Side-chain replacements in a minibinder against protein adenylyltransferase

The target was protein adenylyltransferase, represented by this sequence: MITLEDARRVIREHFDELRKLYGVKDIEIFGSYARNEQRTDSDLDLLVEFEQPVGLLTISMLQVHLSELLGVEVDVVPKNSLRKELWDEVSREAVKV

The starting design was a 92-residue minibinder: SKEIERLEREAKKLFKRLAKVAKKARKAGELKKSDKRAIKEIRDELKKVFKELARESPDPIYKEELERFPEIMSVLGKTLEEKVEEKKKELQ

Backbone model:
Amino acid sequence: MITLEDARRVIREHFDELRKLYGVKDIEIFGSYARNEQRTDSDLDLLVEFEQPVGLLTISMLQVHLSELLGVEVDVVPKNSLRKELWDEVSREAVKV
Amino acid sequence: SKEIERLEREAKKLFKRLAKVAKKARKAGELKKSDKRAIKEIRDELKKVFKELARESPDPIYKEELERFPEIMSVLGKTLEEKVEEKKKELQ
Repeated sequence: MITLEDARRVIREHFDELRKLYGVKDIEIFGSYARNEQRTDSDLDLLVEFEQPVGLLTISMLQVHLSELLGVEVDVVPKNSLRKELWDEVSREAVKV
Repeated sequence: SKEIERLEREAKKLFKRLAKVAKKARKAGELKKSDKRAIKEIRDELKKVFKELARESPDPIYKEELERFPEIMSVLGKTLEEKVEEKKKELQ
């Protein structure tokens, strides 16, 4: 099980590659990792802003790539797909990478 | 629309299978010939599914993403090999 700070460090170390391959502009961590409440089986929840609109292939490959780098399951939520009802809640807890 | 949705569901299943094979190999510290074969088969099937999505959908995104597919799969393969090797040394 990795910590919030481990996840932030690894993502930062690979950020240029993620930007080049997937068009990633910004990444925030939310959910249990952001609250330091993660369990061994917890997914790492990421809120991701992209430089351009993306589809299923990009989102899915980014999830696989980050899961390989971090050794945990990763769930990517595009920022423009976040439901309005959740904006305040997620924004309040989200931690910038 | 229904055909596109079917193809998207198929792609999602293939990505889940890819993640599972990669996780198993990484945890074991070994990339068996059967693992490499499974990954190649999954890659080939994903390419077919995305080619069909690009053909069936008026949305240009599928074609644009397919153009990057070989590069991304190459990087994922190298990353997996590195993580497998790290685990192998740890177990020795």

All structures here were modelled, and every binding outcome is a prediction drawn from those models, not a measurement.

The L66V variant was predicted to bind about as tightly as the starting design, our first baseline. Leu66, on the binder's third helix, only grazed target Leu57, and the shorter valine made no lasting contact. There was probably little at this position to lose, and the baseline stayed.

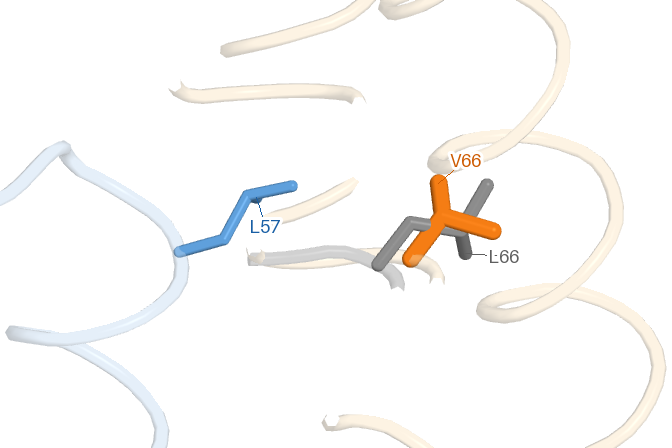
L66V is shown beside target Leu57, with the old side chain gray, the new one orange and the target blue. Throughout, dashed lines are the polar contacts of just the one model drawn; the discussion ignores those that don't recur across predictions.

For E65S, the model expected binding to hold. The binder's Glu65, also on helix 3, hydrogen-bonded to the backbone of target Gly55 and Leu57, and to Thr58. Serine gave up those backbone bonds but kept the Thr58 bond and still rested against Leu57. That may have sufficed, though it brought no gain and was not kept.

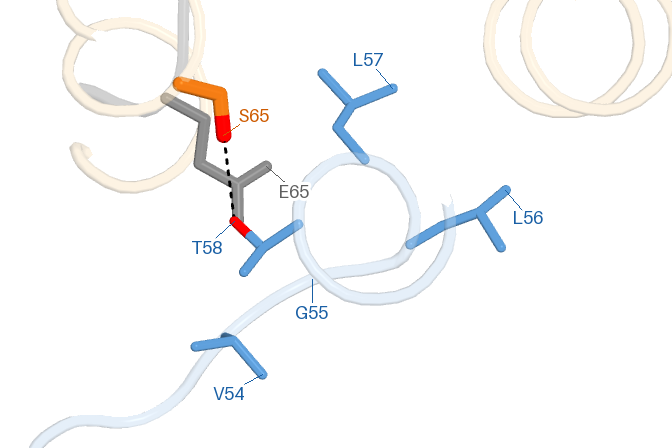
E65S is shown with the target stretch from Val54 to Thr58.

The thing to know about A11M+E65N is that it greatly weakened the predicted interaction. On binder helix 1, Met11 reached target Leu56 and Leu57, where alanine had merely brushed Leu56. Binder Asn65, however, made none of the glutamate's hydrogen bonds. Either their loss or the methionine's added bulk could have been responsible.

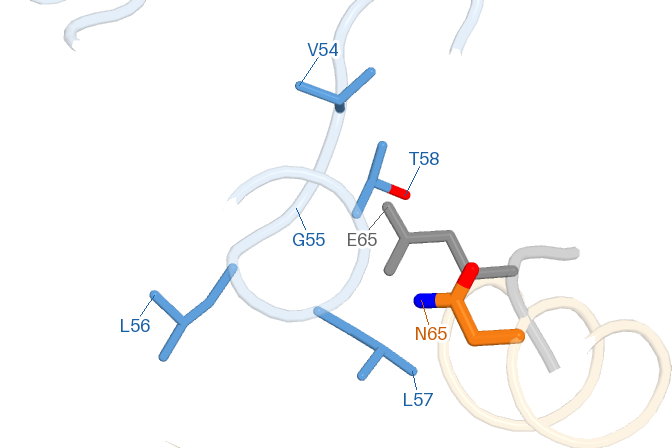
E65N is shown against target residues Val54 through Thr58.

The modelled complex with the F69Y variant was about as tight as the baseline. Either ring, projecting from binder helix 3, lay against target Leu57 and Met61. This hydrophobic patch apparently accepted the extra hydroxyl without profiting from it.

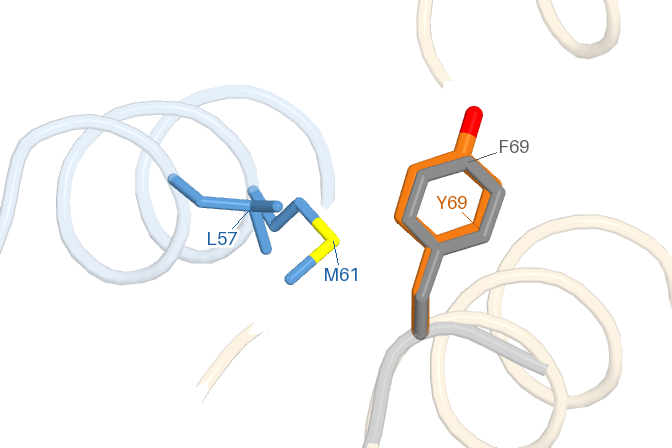
F69Y is shown with target Leu57 and Met61.

For K12V+F69D, the model expected binding to fall sharply. Lys12 on binder helix 1 had leaned on target Leu56, and binder Phe69 had covered target Leu57 and Met61. The variant could not be placed reliably, so its contacts were unknown. Putting a charge against a hydrophobic patch is a plausible cause, but neither replacement was tested alone.

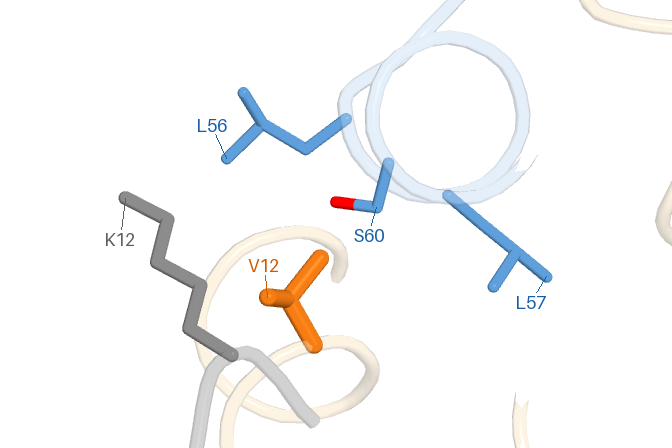
K12V is shown near target Leu56, Leu57 and Ser60.

The main point about F15Y+E65Y is that it made the computed interaction much weaker. Phe15, on binder helix 1, had touched target Leu57, Ser60 and Met61, and tyrosine exchanged Leu57 for Val64. Binder Tyr65 kept the bond to target Thr58 but lost the backbone bonds. Three binder residues also let go of target Leu56, suggesting that the larger side chains together displaced this end of the interface.

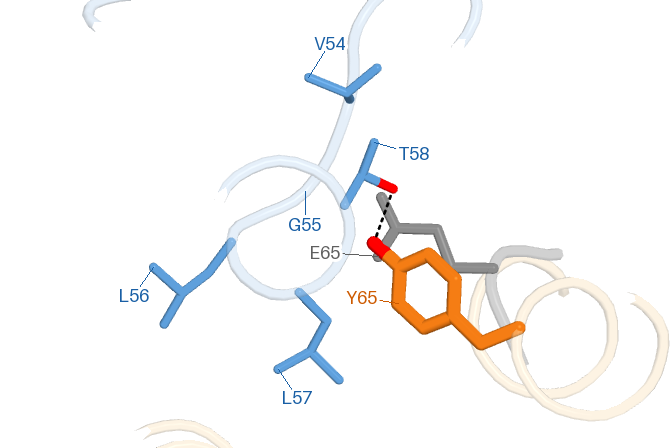
E65Y is shown alongside target Val54 to Thr58.

The F15H+K83F variant was predicted to bind far less tightly than the baseline. Binder His15 retained target Ser60 and Met61 but lost Leu57. Late in binder helix 3, Lys83 had rested on target Leu69, whereas phenylalanine found no stable partner. Packing thus suffered in two places, and I cannot say which mattered more.

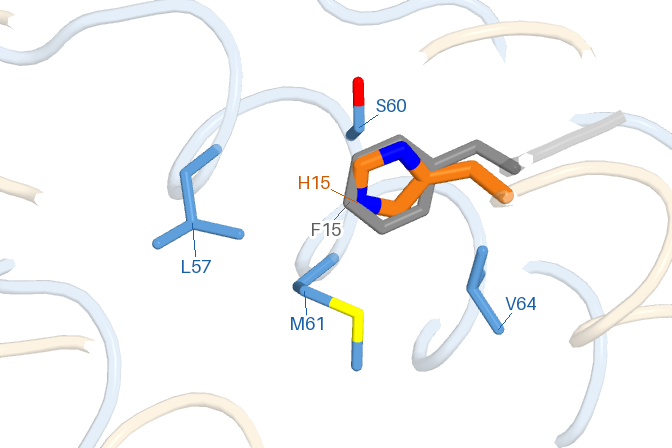
F15H is shown with target Leu57, Ser60, Met61 and Val64.

For V75F, binding was expected to fall. Val75 on binder helix 3 sat against target Leu21, and phenylalanine reached Glu17 and His65 as well. The added contacts do not explain the decline, though a rigid, nonpolar ring may have suited those polar neighbours poorly.

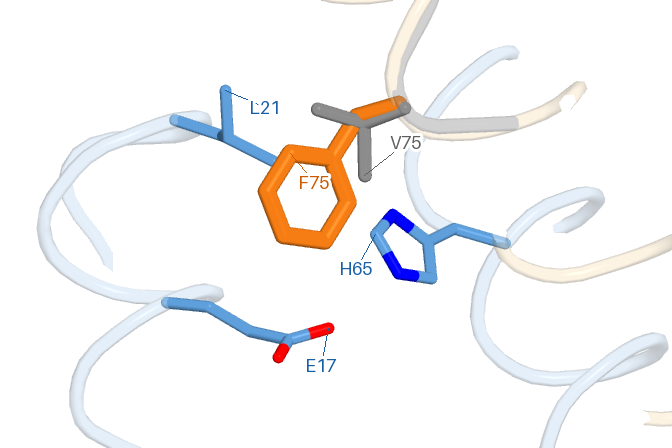
V75F is shown among target Glu17, Leu21 and His65.

What to know about V75R is that it left the predicted interaction essentially alone. Arginine kept the contact with target Leu21 and added a salt bridge to Glu17. So size alone was probably not phenylalanine's problem, since a long, flexible, positively charged side chain was tolerated. The baseline kept its valine.

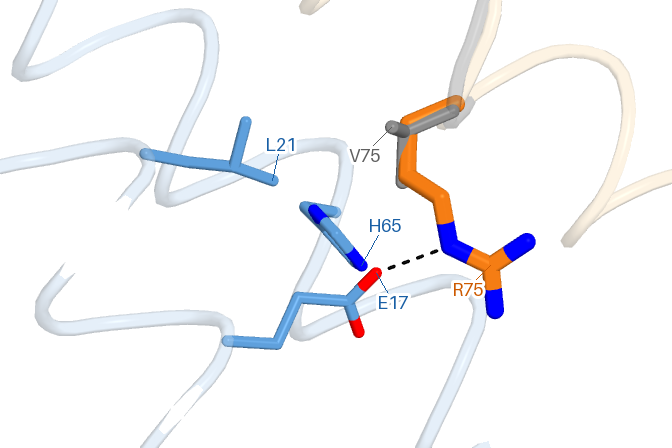
V75R is shown among target Glu17, Leu21 and His65.

The modelled complex with E65R+E71F was less tight than the baseline. Binder Arg65 still touched target Leu57 but made none of the glutamate's hydrogen bonds. Further along helix 3, binder Phe71 lay against target Leu21, as Glu71 had. I suspect the missing bonds, although the pairing leaves that open.

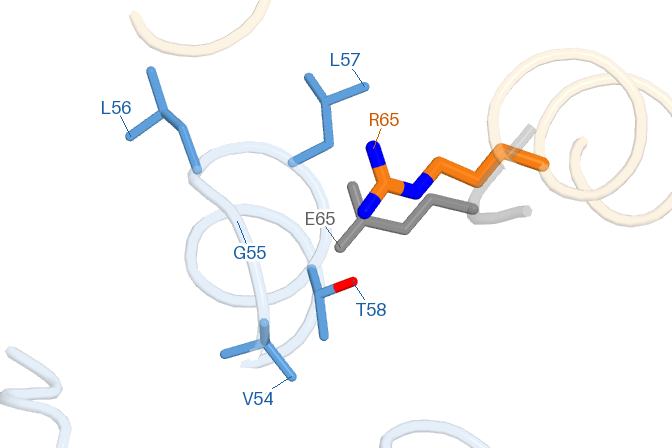
E65R is shown with target residues Val54 to Thr58.

For F15N+F50M, the model expected binding to stay about level. Binder Asn15 gave up the ring's contacts with target Leu57 and Met61 but hydrogen-bonded to Ser60. On binder helix 2, Phe50 had touched target Leu56 and Leu57, while methionine kept only Leu57. The new polar contact may have offset the lost packing. The starting design remained the baseline.

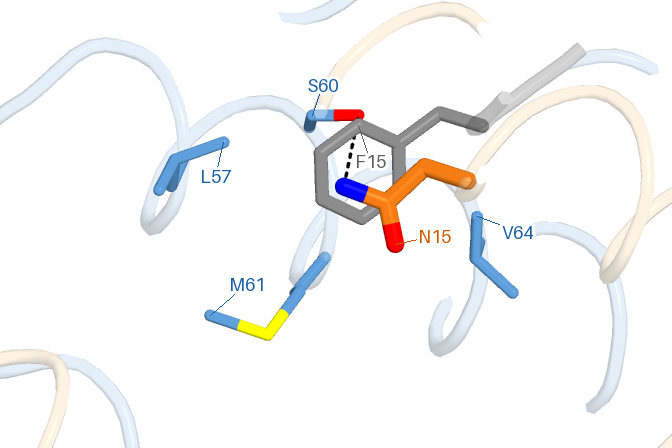
F15N is shown facing target Leu57, Ser60, Met61 and Val64.

The thing to know about E65Q is that it strengthened the predicted interaction. Glutamine still lay against target Gly55 and Leu57, but its backbone hydrogen bonds now went to Leu57 and Thr58. It has glutamate's reach and can donate as well as accept a bond, which may have suited this stretch. Binder Phe50 also gained target Met61, and binder Leu53 gained target Leu57, while some other packing was lost. This variant became the baseline.

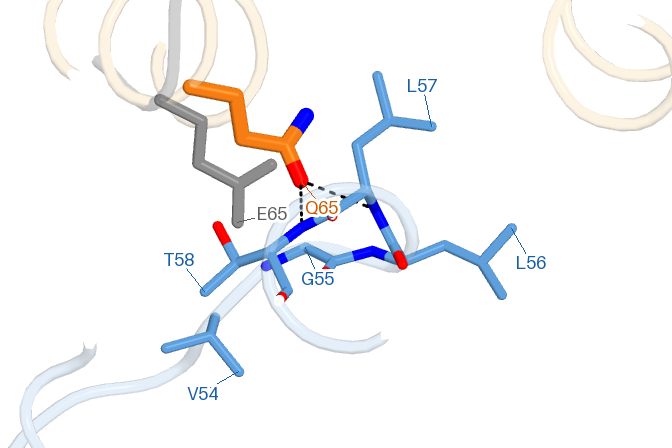
E65Q is shown beside target Val54 through Thr58.

The L80Q variant was predicted to bind less tightly than this new baseline. Leu80 on binder helix 3 only skimmed target Glu68, and glutamine held no steady contact, so the direct contacts explain little. Binder Phe50 and Leu53 lost their recent gains, hinting that the leucine influenced how the helices sat.

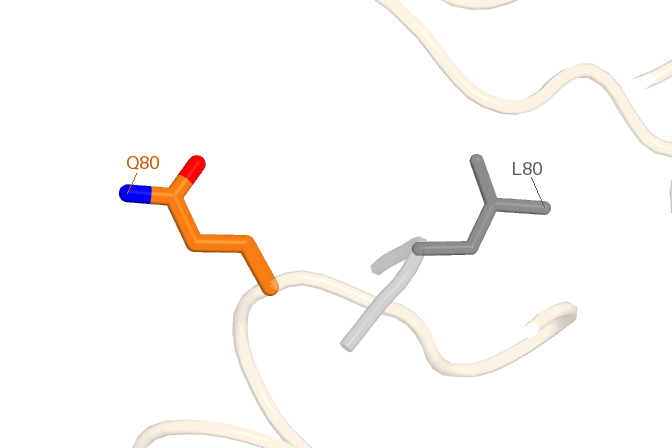
L80Q is shown with the old binder overlaid on the new pose and no target residue near enough to draw.

For F69M+L76I, the model expected binding to drop. In this baseline, binder Phe69 only brushed target Met61, and methionine settled against Leu57 instead. On the same helix, binder Leu76 had touched target Val64, His65 and Glu68, and isoleucine lost Glu68. Both replacements were hydrophobic, so shape probably mattered at one or both positions.

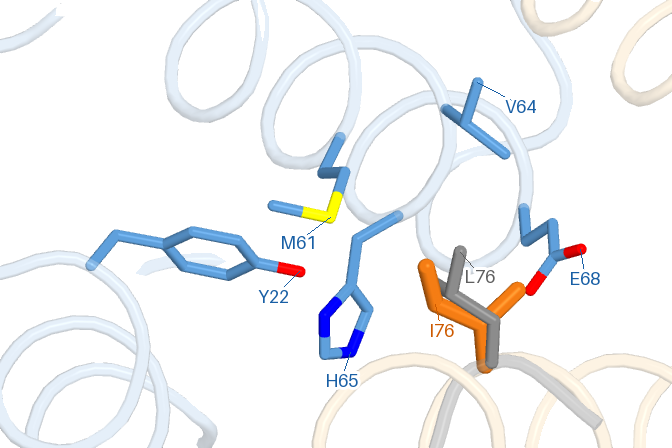
L76I is shown with target Tyr22, Met61, Val64, His65 and Glu68.

The main point about Q65E+E71K is that it strengthened the computed interaction, and so it became the baseline. Binder Glu65 recovered its original hydrogen bonds, while binder Lys71 barely reached target Leu21, on which Glu71 had rested. On helix 1, binder Leu18 gained target Met61 and binder Ala22 gained target Glu68.

Notice that Q65E undid the earlier replacement, leaving E71K as the only difference from the start, which this variant was also predicted to outperform. The lysine's own contacts do not explain that advantage. Reversing the charge may have helped the binder settle differently.

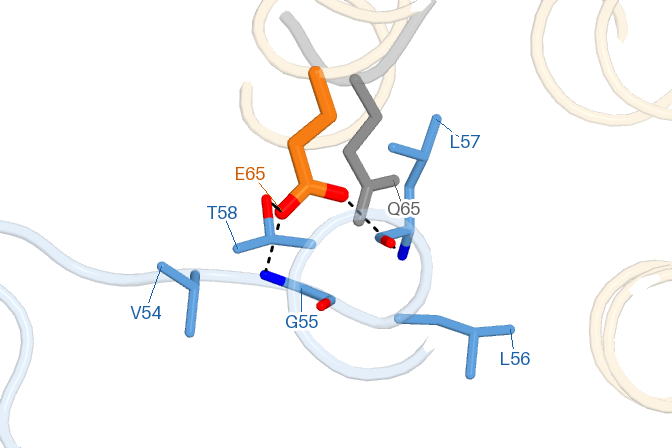
Q65E is shown against target Val54 to Thr58.

The modelled complex with I72F was about as tight as that baseline. Ile72 on binder helix 3 nestled among target Leu21, Tyr22 and Met61, and phenylalanine added Leu57. Losses elsewhere, including a salt bridge from binder Lys23 to target Glu73, may have cancelled any benefit. Isoleucine stayed.

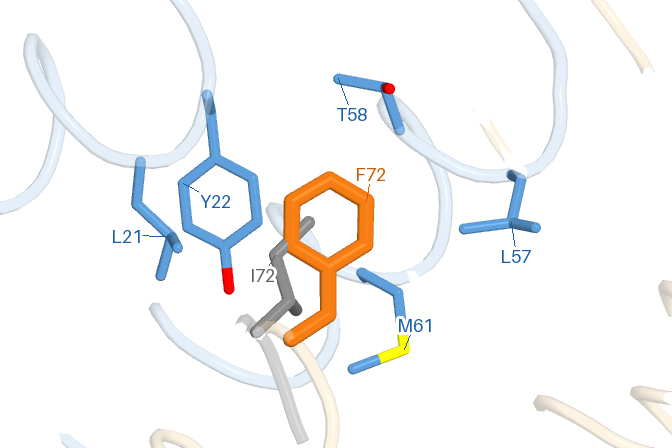
I72F is shown with target Leu21, Tyr22, Leu57, Thr58 and Met61.

For K12L+R68W, binding was expected to fall. Binder Leu12 touched target Leu56, as lysine had. On binder helix 3, Arg68 had grazed target Leu21 and Tyr22, and tryptophan merely grazed Lys20. The added hydrophobic surface apparently found little to cover, and binder Arg26 lost its salt bridge to target Glu68. Neither replacement was carried forward.

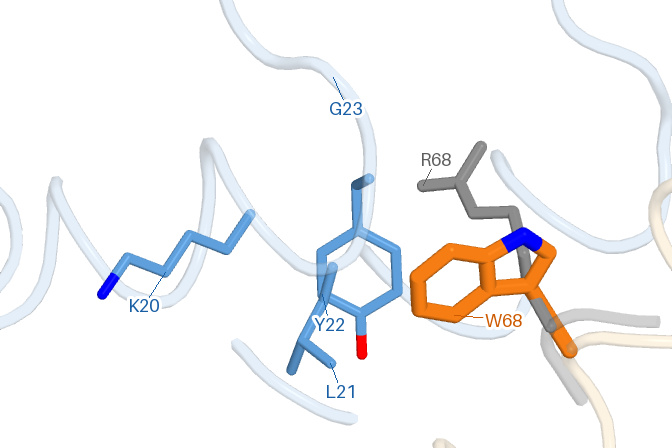
R68W is shown near target Lys20, Leu21, Tyr22 and Gly23.

The best predicted design overall was therefore the starting sequence with E71K alone: SKEIERLEREAKKLFKRLAKVAKKARKAGELKKSDKRAIKEIRDELKKVFKELARESPDPIYKEELERFPKIMSVLGKTLEEKVEEKKKELQ

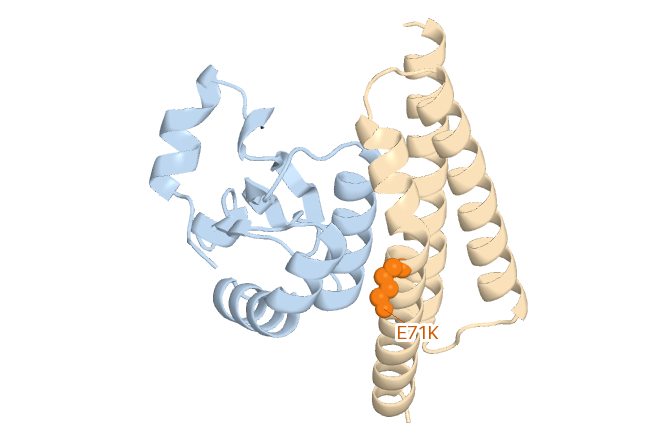
The whole final complex is shown with the target pale blue, the binder pale orange and the E71K side chain as orange spheres.

So what did this target want from a binder? The predictions favored broad coverage of its hydrophobic surface. Binder Phe15, Phe50, Phe69, Ile72 and Met73 together covered target Leu56, Leu57 and Met61, while binder Ile72 and Val75 met target Leu21, and binder Leu76 met target Val64 and His65. At the edge, binder Lys23 and Arg26 paired with target Glu73 and Glu68, respectively.

At binder position 65, the predictions favored glutamate or glutamine, hydrogen-bonded to the target between Gly55 and Thr58, and they tolerated serine. With Glu65 in place, they preferred lysine to glutamate at binder position 71. The binder also accepted Tyr69, Phe72, Arg75, or Asn15 together with Met50, without predicted gain.

The clearest things to avoid in the binder were phenylalanine at 75 and glutamine at 80. Aspartate at 69 and asparagine, tyrosine or arginine at 65 were disfavored too, but only within paired replacements, and the same caution applies to F15H+K83F, F69M+L76I and K12L+R68W. Across these variants, simply making a side chain bigger or more hydrophobic did not improve predicted binding.